# Shaping a minibinder to the helical surface of QsdR

This site on the C-terminal domain of QsdR, a TetR-family regulatory protein from Actinomycetes, posed a problem of mixed chemistry. Several arginines lay beside valine, leucine, methionine and phenylalanine, so a binder had to cover nonpolar surface while leaving charged groups either wet or paired.

Target sequence: MPSARRVIDHDTALTAARRRFVATGGLPMDEVCRDLNVSRATLYRVVGSRDLLLGDVLWQLARRTLDMAVHETRGAGASGVELLLGTADRFERAVARFAPVQRLLREEPVDALRVLFTGSGRVHERMVDAWAGLLREARRSGELAELPFGVDESAYALVRVGESMLYGDLLAGVVPDGELAERLRRTILCAG

The starting binder, two helices in 63 residues: MLTEEEKKELRKEFQELFLKIMDAFDEFEKKNDDDDDDDDDDEEDDLLMKAYAALMKAMQKVN

In silico complex, binder last:
Amino acid sequence: MPSARRVIDHDTALTAARRRFVATGGLPMDEVCRDLNVSRATLYRVVGSRDLLLGDVLWQLARRTLDMAVHETRGAGASGVELLLGTADRFERAVARFAPVQRLLREEPVDALRVLFTGSGRVHERMVDAWAGLLREARRSGELAELPFGVDESAYALVRVGESMLYGDLLAGVVPDGELAERLRRTILCAG
Amino acid sequence: MLTEEEKKELRKEFQELFLKIMDAFDEFEKKNDDDDDDDDDDEEDDLLMKAYAALMKAMQKVN
């Protein structure tokens, strides 16, 4: 009997990949192919690489979590610098508590670092863009004073501080220092 | 106090609901990329975000 191969697009692949990631903290490409009833060649043609697909999953989760952190921080009455600091703190706490990401960092640390912190997954650049947007809005609304480094440089620095909090105990065996992270972020956001 | 068996069952249920919320965000964005009017979009987006936050907290409790 002839077997029919399914035609898929990027959104369909992303949905299947997200399901596997949330369940296990991994992204086994052979299992995604089986879920979608497609060959590996078809899947890779649509998504480009495992790094890009995993990066898209991680970005969608990060974006929603960041939006949630902004909403909750604003709902607590914060604006300006305190909105940005509270958002960063809530985002980091949510990521630290999200078991699939913590499993990925523990079980596939090289892949996790490559996807999250290099261009391979395009997560870092999208996080910087998101923080730049938050900074621009706070500046536009009059809630944030002139930044010491400018918007793009400040966004980049904020993302790097957050990344250090994510991998610090994994790589160094040292509990990440949230108080130091807050002091660094305040230095980035304030002239003095 | 939840038992480990109860946590295992709830973990599966919360993961499925979490995935459905993510799917709903995707469908919401596709519908609104073709339309610049956001009035109804803000209300639905707010409801999805509240559901996302609730499920994140619920999943944490059953880890």

The structures and all effects on binding were computed, not measured. Each mutant was made from the best design up to that point, called the working design, and compared with it.

## The contact faces of both helices

The first mutant changed binder Gln15 to Met, Met22 to Leu, Tyr52 to His and Ala53 to Gly. On the first helix, Gln15 had touched target Val22, and Met22 had nestled among target Arg18, Gln60, Leu61 and Arg64. On the second, Tyr52 had lain against target Arg64, Thr65 and Met68, hydrogen bonding to Thr65 and the Leu61 backbone, while Ala53 had met target Met68.

Predicted binding was greatly reduced, and the binder had no reliable placement on the target. With four simultaneous substitutions, the loss could not be assigned to any one.

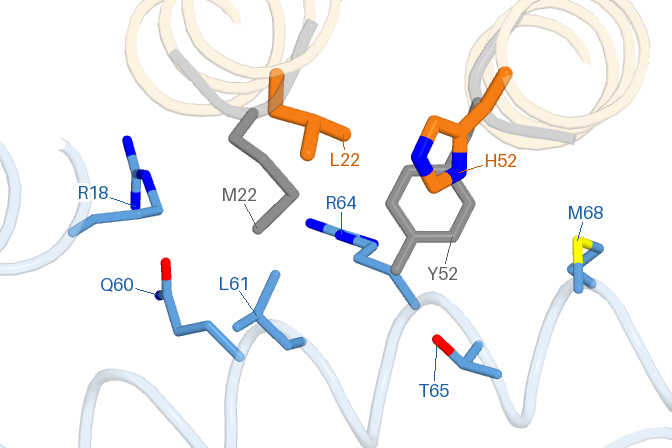
Tyr52 to His and Met22 to Leu on the earlier pose, with old side chains gray, new ones orange, and target Arg18, Gln60, Leu61, Arg64, Thr65 and Met68 blue. Each close-up shows one of several predicted models, with close polar atoms joined by dashes; the description keeps to bonds found in a majority of the models.

The next mutant combined binder Glu16 to Pro, Leu19 to Gln, Asp23 to Tyr and Met49 to Val. Glu16 and Asp23 had formed salt bridges with target Arg19 and Arg18, respectively. Leu19 had covered target Arg18, Arg19 and Val22, and Met49 had reached target Asp67, Met68 and His71.

By the model, this mutant was far less likely to bind, and no trustworthy complex emerged. Removing two acids and putting proline in a helix were both plausible causes, though neither was tested alone. The starting binder remained the working design.

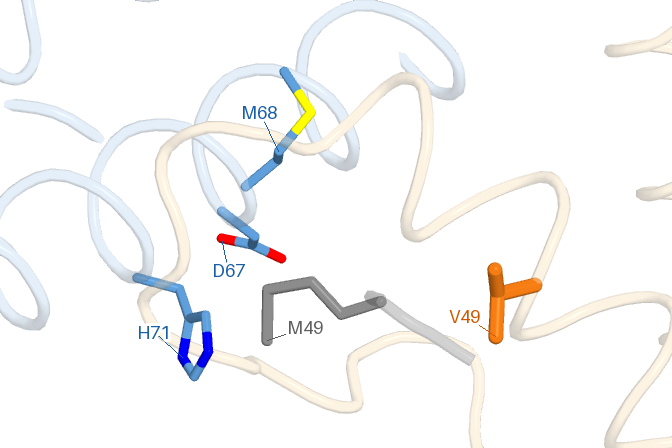
Met49 to Val on the earlier pose, beside target Asp67, Met68 and His71.

## Around target Arg64 and Met68

Binder Phe25, whose ring had rested against target Arg64, was changed to Met. The modelled interaction became much stronger, and this mutant became the working design.

Met25 still touched target Arg64, which now also made a hydrogen bond to the backbone of binder Met22 and a salt bridge with binder Asp26. A flexible chain in place of a rigid ring may have let the arginine reach these partners. A substitution can matter through the contacts its neighbours gain.

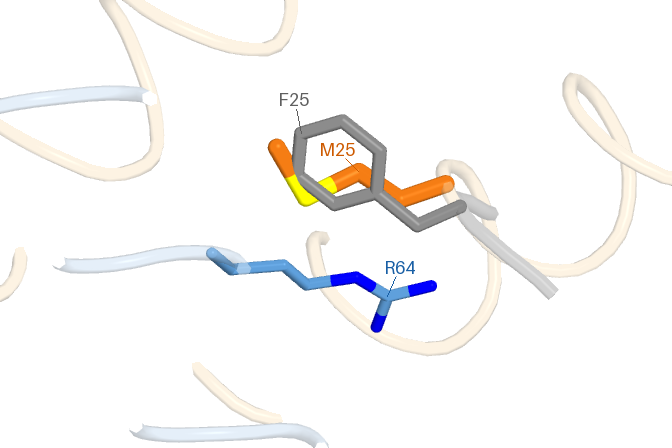
Phe25 to Met beside target Arg64.

Binder Ala53 to Gly removed the methyl group that had touched target Met68. Predicted binding was essentially unchanged, and the working design kept alanine. The glycine only grazed target Met68 and Glu72, and a salt bridge between binder Lys30 and target Asp11 disappeared, suggesting that neither the methyl nor that bridge contributed much.

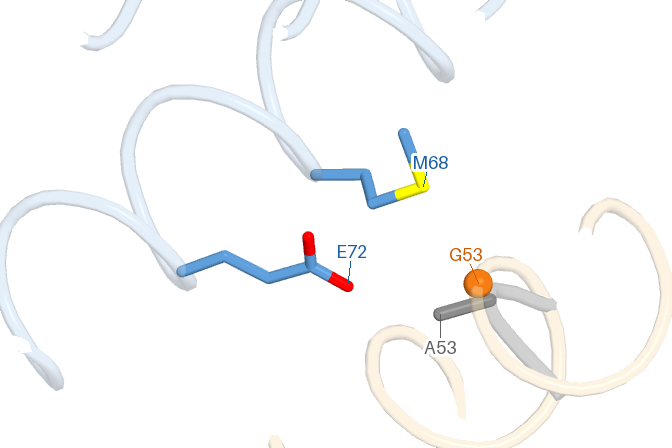
Ala53 to Gly near target Met68 and Glu72.

Binder Met22 to Leu, now made alone, replaced the side chain lying among target Arg18, Gln60, Leu61 and Arg64. It was expected to hurt binding and was not kept. Leucine retained target Arg18 and Leu61 but lost Gln60 and Arg64, including the backbone hydrogen bond. Although similarly nonpolar, its shorter, branched chain probably could not span the same space.

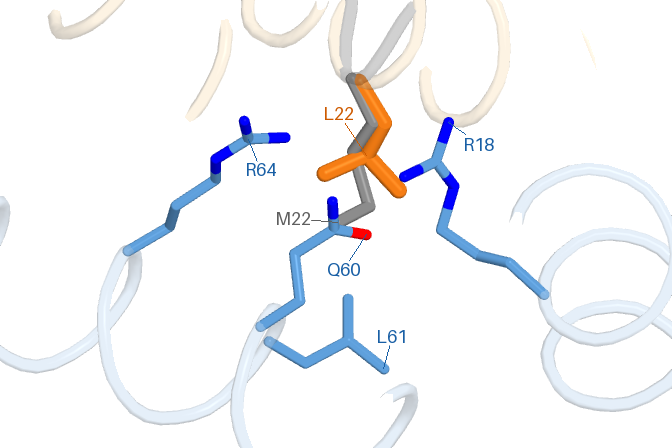
Met22 to Leu among target Arg18, Gln60, Leu61 and Arg64.

Binder Lys57, which had formed a salt bridge with target Glu72, was changed to His. The modelled interaction was about as strong as before, so lysine stayed. Histidine made a hydrogen bond to the same glutamate, apparently an adequate replacement for the charge pair.

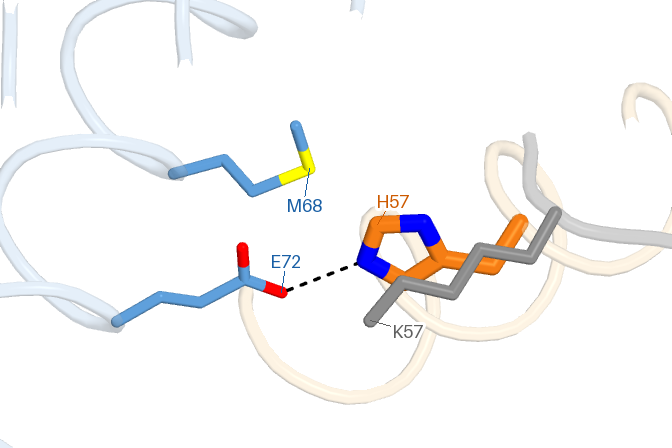
Lys57 to His with target Met68 and Glu72.

Binder Met56 to Leu altered a residue in contact with target Met68 and Phe98. Predicted binding held roughly level, and the substitution was left out. Leucine reached both partners, so this position seemed less particular about nonpolar shape than binder position 22.

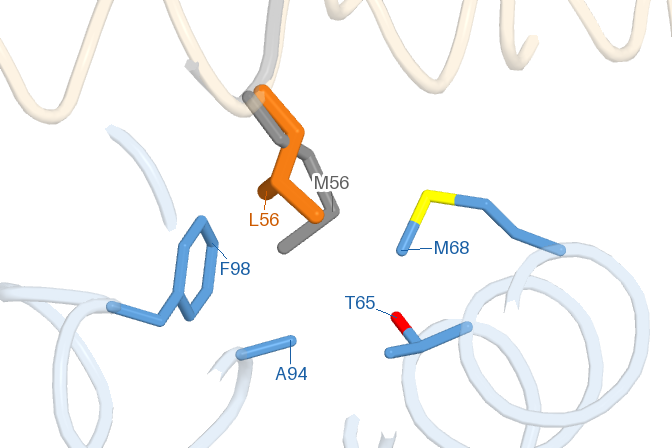
Met56 to Leu near target Thr65, Met68, Ala94 and Phe98.

Binder Tyr52 to Gln replaced the residue that had covered target Arg64, Thr65 and Met68 and hydrogen bonded to Thr65 and the Leu61 backbone. Predicted binding fell sharply, and tyrosine was retained. There was no dependable bound structure to inspect. Glutamine can make hydrogen bonds, but it presumably lacked the reach and broad surface of tyrosine.

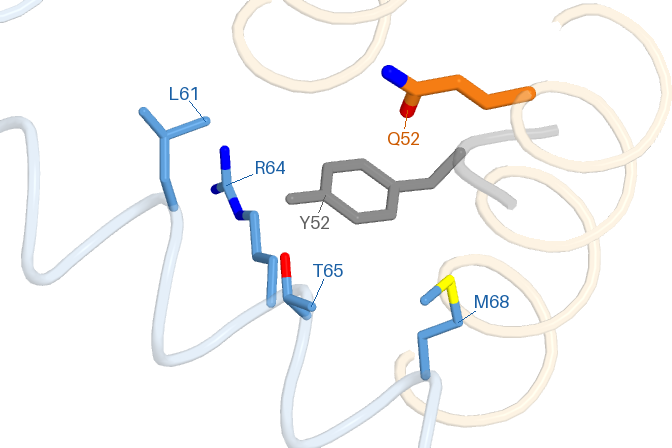
Tyr52 to Gln on the earlier pose, with target Leu61, Arg64, Thr65 and Met68.

Another mutant joined binder Phe18 to Leu, Met22 to Val, Asp26 to Asn and Tyr52 to Lys. Phe18 had touched target Val22, Leu61 and Phe98. Asp26 had paired with target Arg18 and Arg64 and hydrogen bonded to target Gln60, while Met22 and Tyr52 had made their contacts around target Leu61 and Arg64.

The modelled interaction became far weaker, with no settled binding position, and the mutant was discarded. Two of these positions had already proved sensitive alone, which may explain the loss, but the cost of each substitution remained unknown.

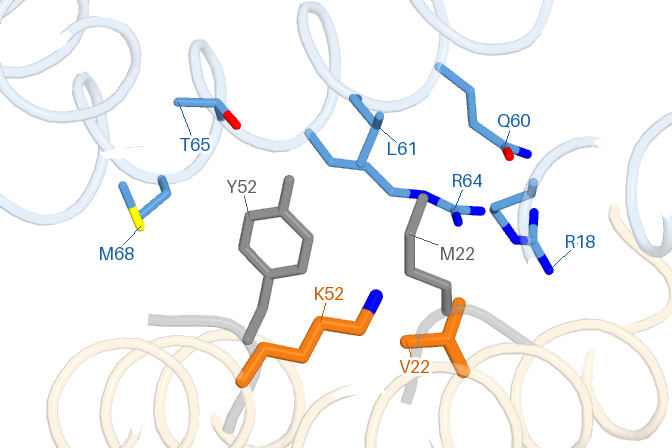
Tyr52 to Lys and Met22 to Val on the earlier pose, with target Arg18, Gln60, Leu61, Arg64, Thr65 and Met68.

## The binder's second helix and its tip

Binder Asp41 to Ala, Met49 to Ile, Ala53 to Gly and Gln60 to Ile were made together. Asp41 had lacked a consistent target partner. Met49 had touched target Asp67, Met68 and His71, Ala53 had touched target Met68, and binder Gln60 had leaned on target Arg97. Predicted binding improved, and all four substitutions entered the working design.

Ile49 kept target Met68 and His71, Ile60 kept target Arg97, Gly53 made only glancing contact, and Ala41 still had no regular partner. Binder Lys50 newly settled against target His71. The isoleucines may have fitted the surface better, but the gain could be credited only to the group, and the glycine alone had made little difference.

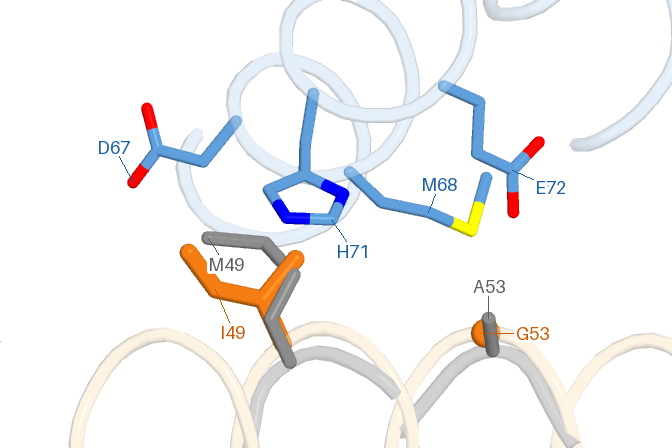
Met49 to Ile and Ala53 to Gly beside target Asp67, Met68, His71 and Glu72.

Binder Lys50 to Glu reversed the charge of that new neighbour of target His71. By the model, binding was about equally likely, and lysine remained. Glutamate kept the contact and added a hydrogen bond to the histidine, but binder Asp46 lost its own bond to it. Binder Asn63 also traded a hydrogen bond with the target Arg97 backbone for one with target Gln102. These gains and losses may have cancelled.

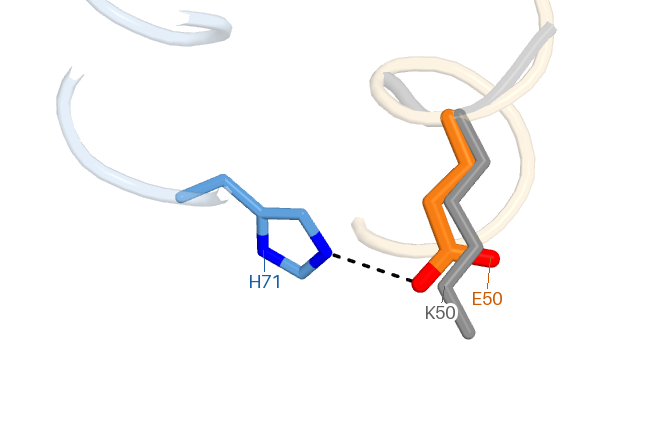
Lys50 to Glu beside target His71.

Binder Tyr52 to Phe removed only the hydroxyl from the residue that had hydrogen bonded to target Thr65 and the Leu61 backbone. The modelled interaction weakened, so tyrosine stayed.

The ring still lay against target Arg64, Thr65 and Met68, but both hydrogen bonds were gone, as were those from binder Asp46 to target His71 and binder Asn63 to target Arg97. Together with the larger loss for glutamine, this suggested that both ring and hydroxyl mattered.

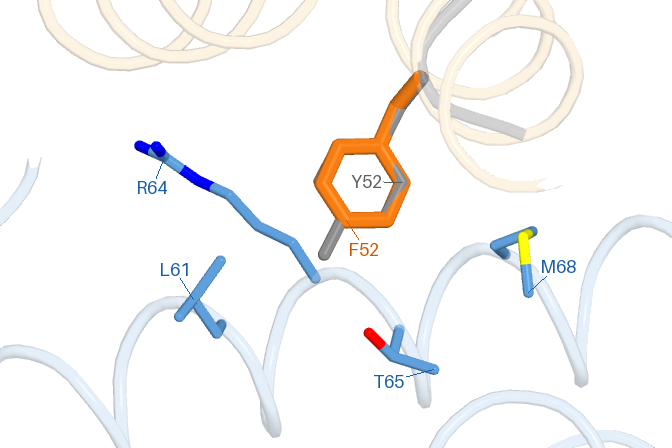
Tyr52 to Phe with target Leu61, Arg64, Thr65 and Met68.

At the binder's tip, Asn63 to Glu replaced a residue hydrogen bonded to the backbone of target Arg97. Predicted binding hardly moved, and the working design stood. Glutamate rested against target Ala99 instead, perhaps because a chain end can exchange contacts at little cost.

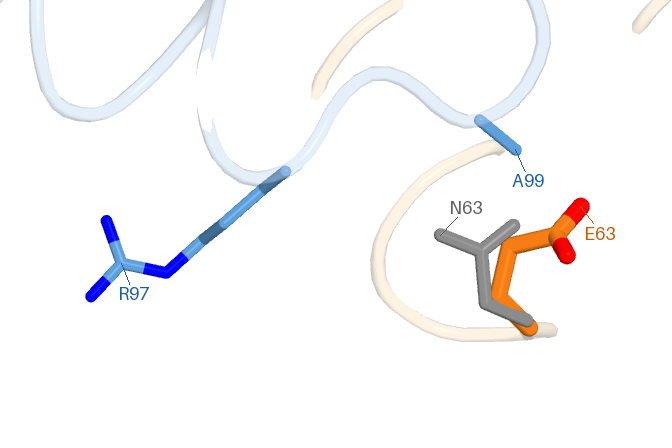
Asn63 to Glu near target Arg97 and Ala99.

## Along the target helix from Gln60 to Glu72

Binder Met22 to Gln put a polar chain of similar length where methionine had touched target Arg18, Gln60, Leu61 and Arg64. Predicted binding was reduced, and methionine was kept. Glutamine preserved the target Arg18 contact and the backbone bond to Arg64, and added another hydrogen bond to that arginine, but it lost target Gln60 and Leu61. The extra bond apparently did not repay the lost packing.

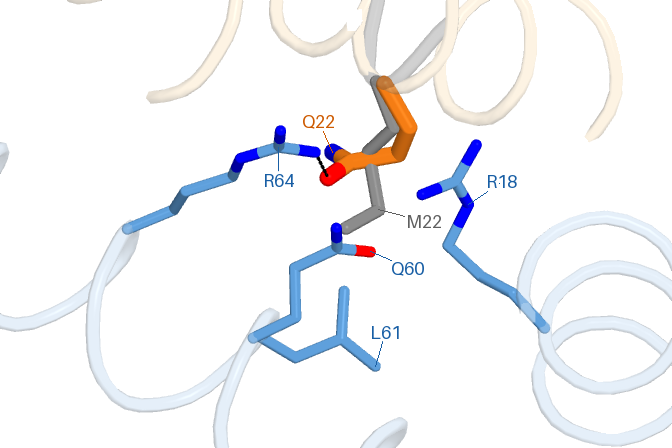
Met22 to Gln among target Arg18, Gln60, Leu61 and Arg64.

Binder Gly53, which had only brushed target Met68 and Glu72, was changed to Trp. This substitution was expected to hurt binding severely and was rejected. Tryptophan lay against both target residues and hydrogen bonded to Glu72, but binder Ile49 lost target His71 and binder Tyr52 lost target Met68. The bulky ring probably gained its contacts by crowding out more useful ones.

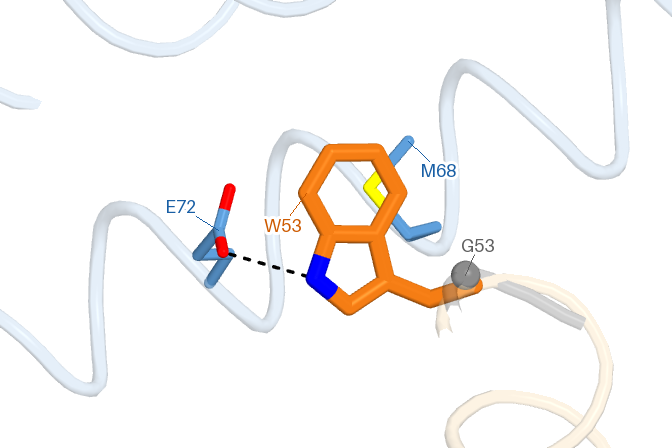
Gly53 to Trp beside target Met68 and Glu72.

A further mutant combined binder Gln15 to Met, Met22 to Leu, Lys57 to Arg and Ala58 to Gly. Gln15 had touched target Val22 and Ala23, Met22 had sat among target Arg18, Gln60, Leu61 and Arg64, and Lys57 had paired with target Glu72. Ala58 had made no lasting target contact.

The model rated this mutant far less likely to bind and could not place it reliably, so it was set aside. Leu22 had been unfavorable alone, and glycine may have loosened the helix, but no contacts were available to explain the size of the loss.

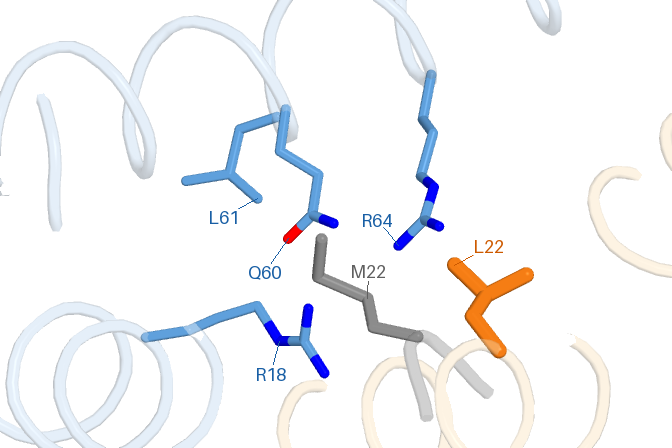
Met22 to Leu on the earlier pose, among target Arg18, Gln60, Leu61 and Arg64.

## The whole interface

The best design carried Phe25 to Met, Asp41 to Ala, Met49 to Ile, Ala53 to Gly and Gln60 to Ile. Its predicted binding was greatly improved over the start, and its interface was modelled with confidence.

Final sequence: MLTEEEKKELRKEFQELFLKIMDAMDEFEKKNDDDDDDDDADEEDDLLIKAYGALMKAMIKVN

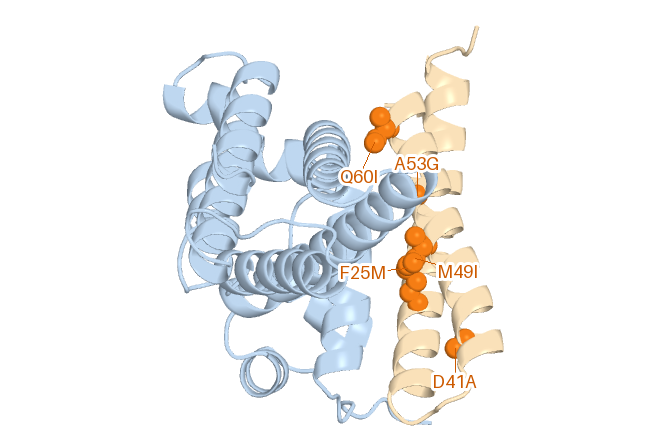
The final complex, with the target pale blue, the binder pale orange and side chains that differ from the start as orange spheres.

The predictions favored a binder anchored around target Leu61 and Arg64 by two residues: a long, unbranched, nonpolar Met22, and Tyr52 with both its ring and its hydroxyl. At binder position 25, they strongly preferred flexible methionine to phenylalanine. Binder Glu16, Asp23, Asp26 and Glu29 paired with the target's arginines, while binder Phe18 and Leu19 covered the patch around target Val22, although none of these was tested alone.

Isoleucines at binder positions 49 and 60 belonged to a favored combination, and positions 50, 56, 57 and 63 each tolerated the one replacement tried alone. The predictions argued against a branched or polar residue at binder position 22, loss of either part of Tyr52, and bulk at position 53, where alanine or glycine appeared to leave its neighbours room to reach the target.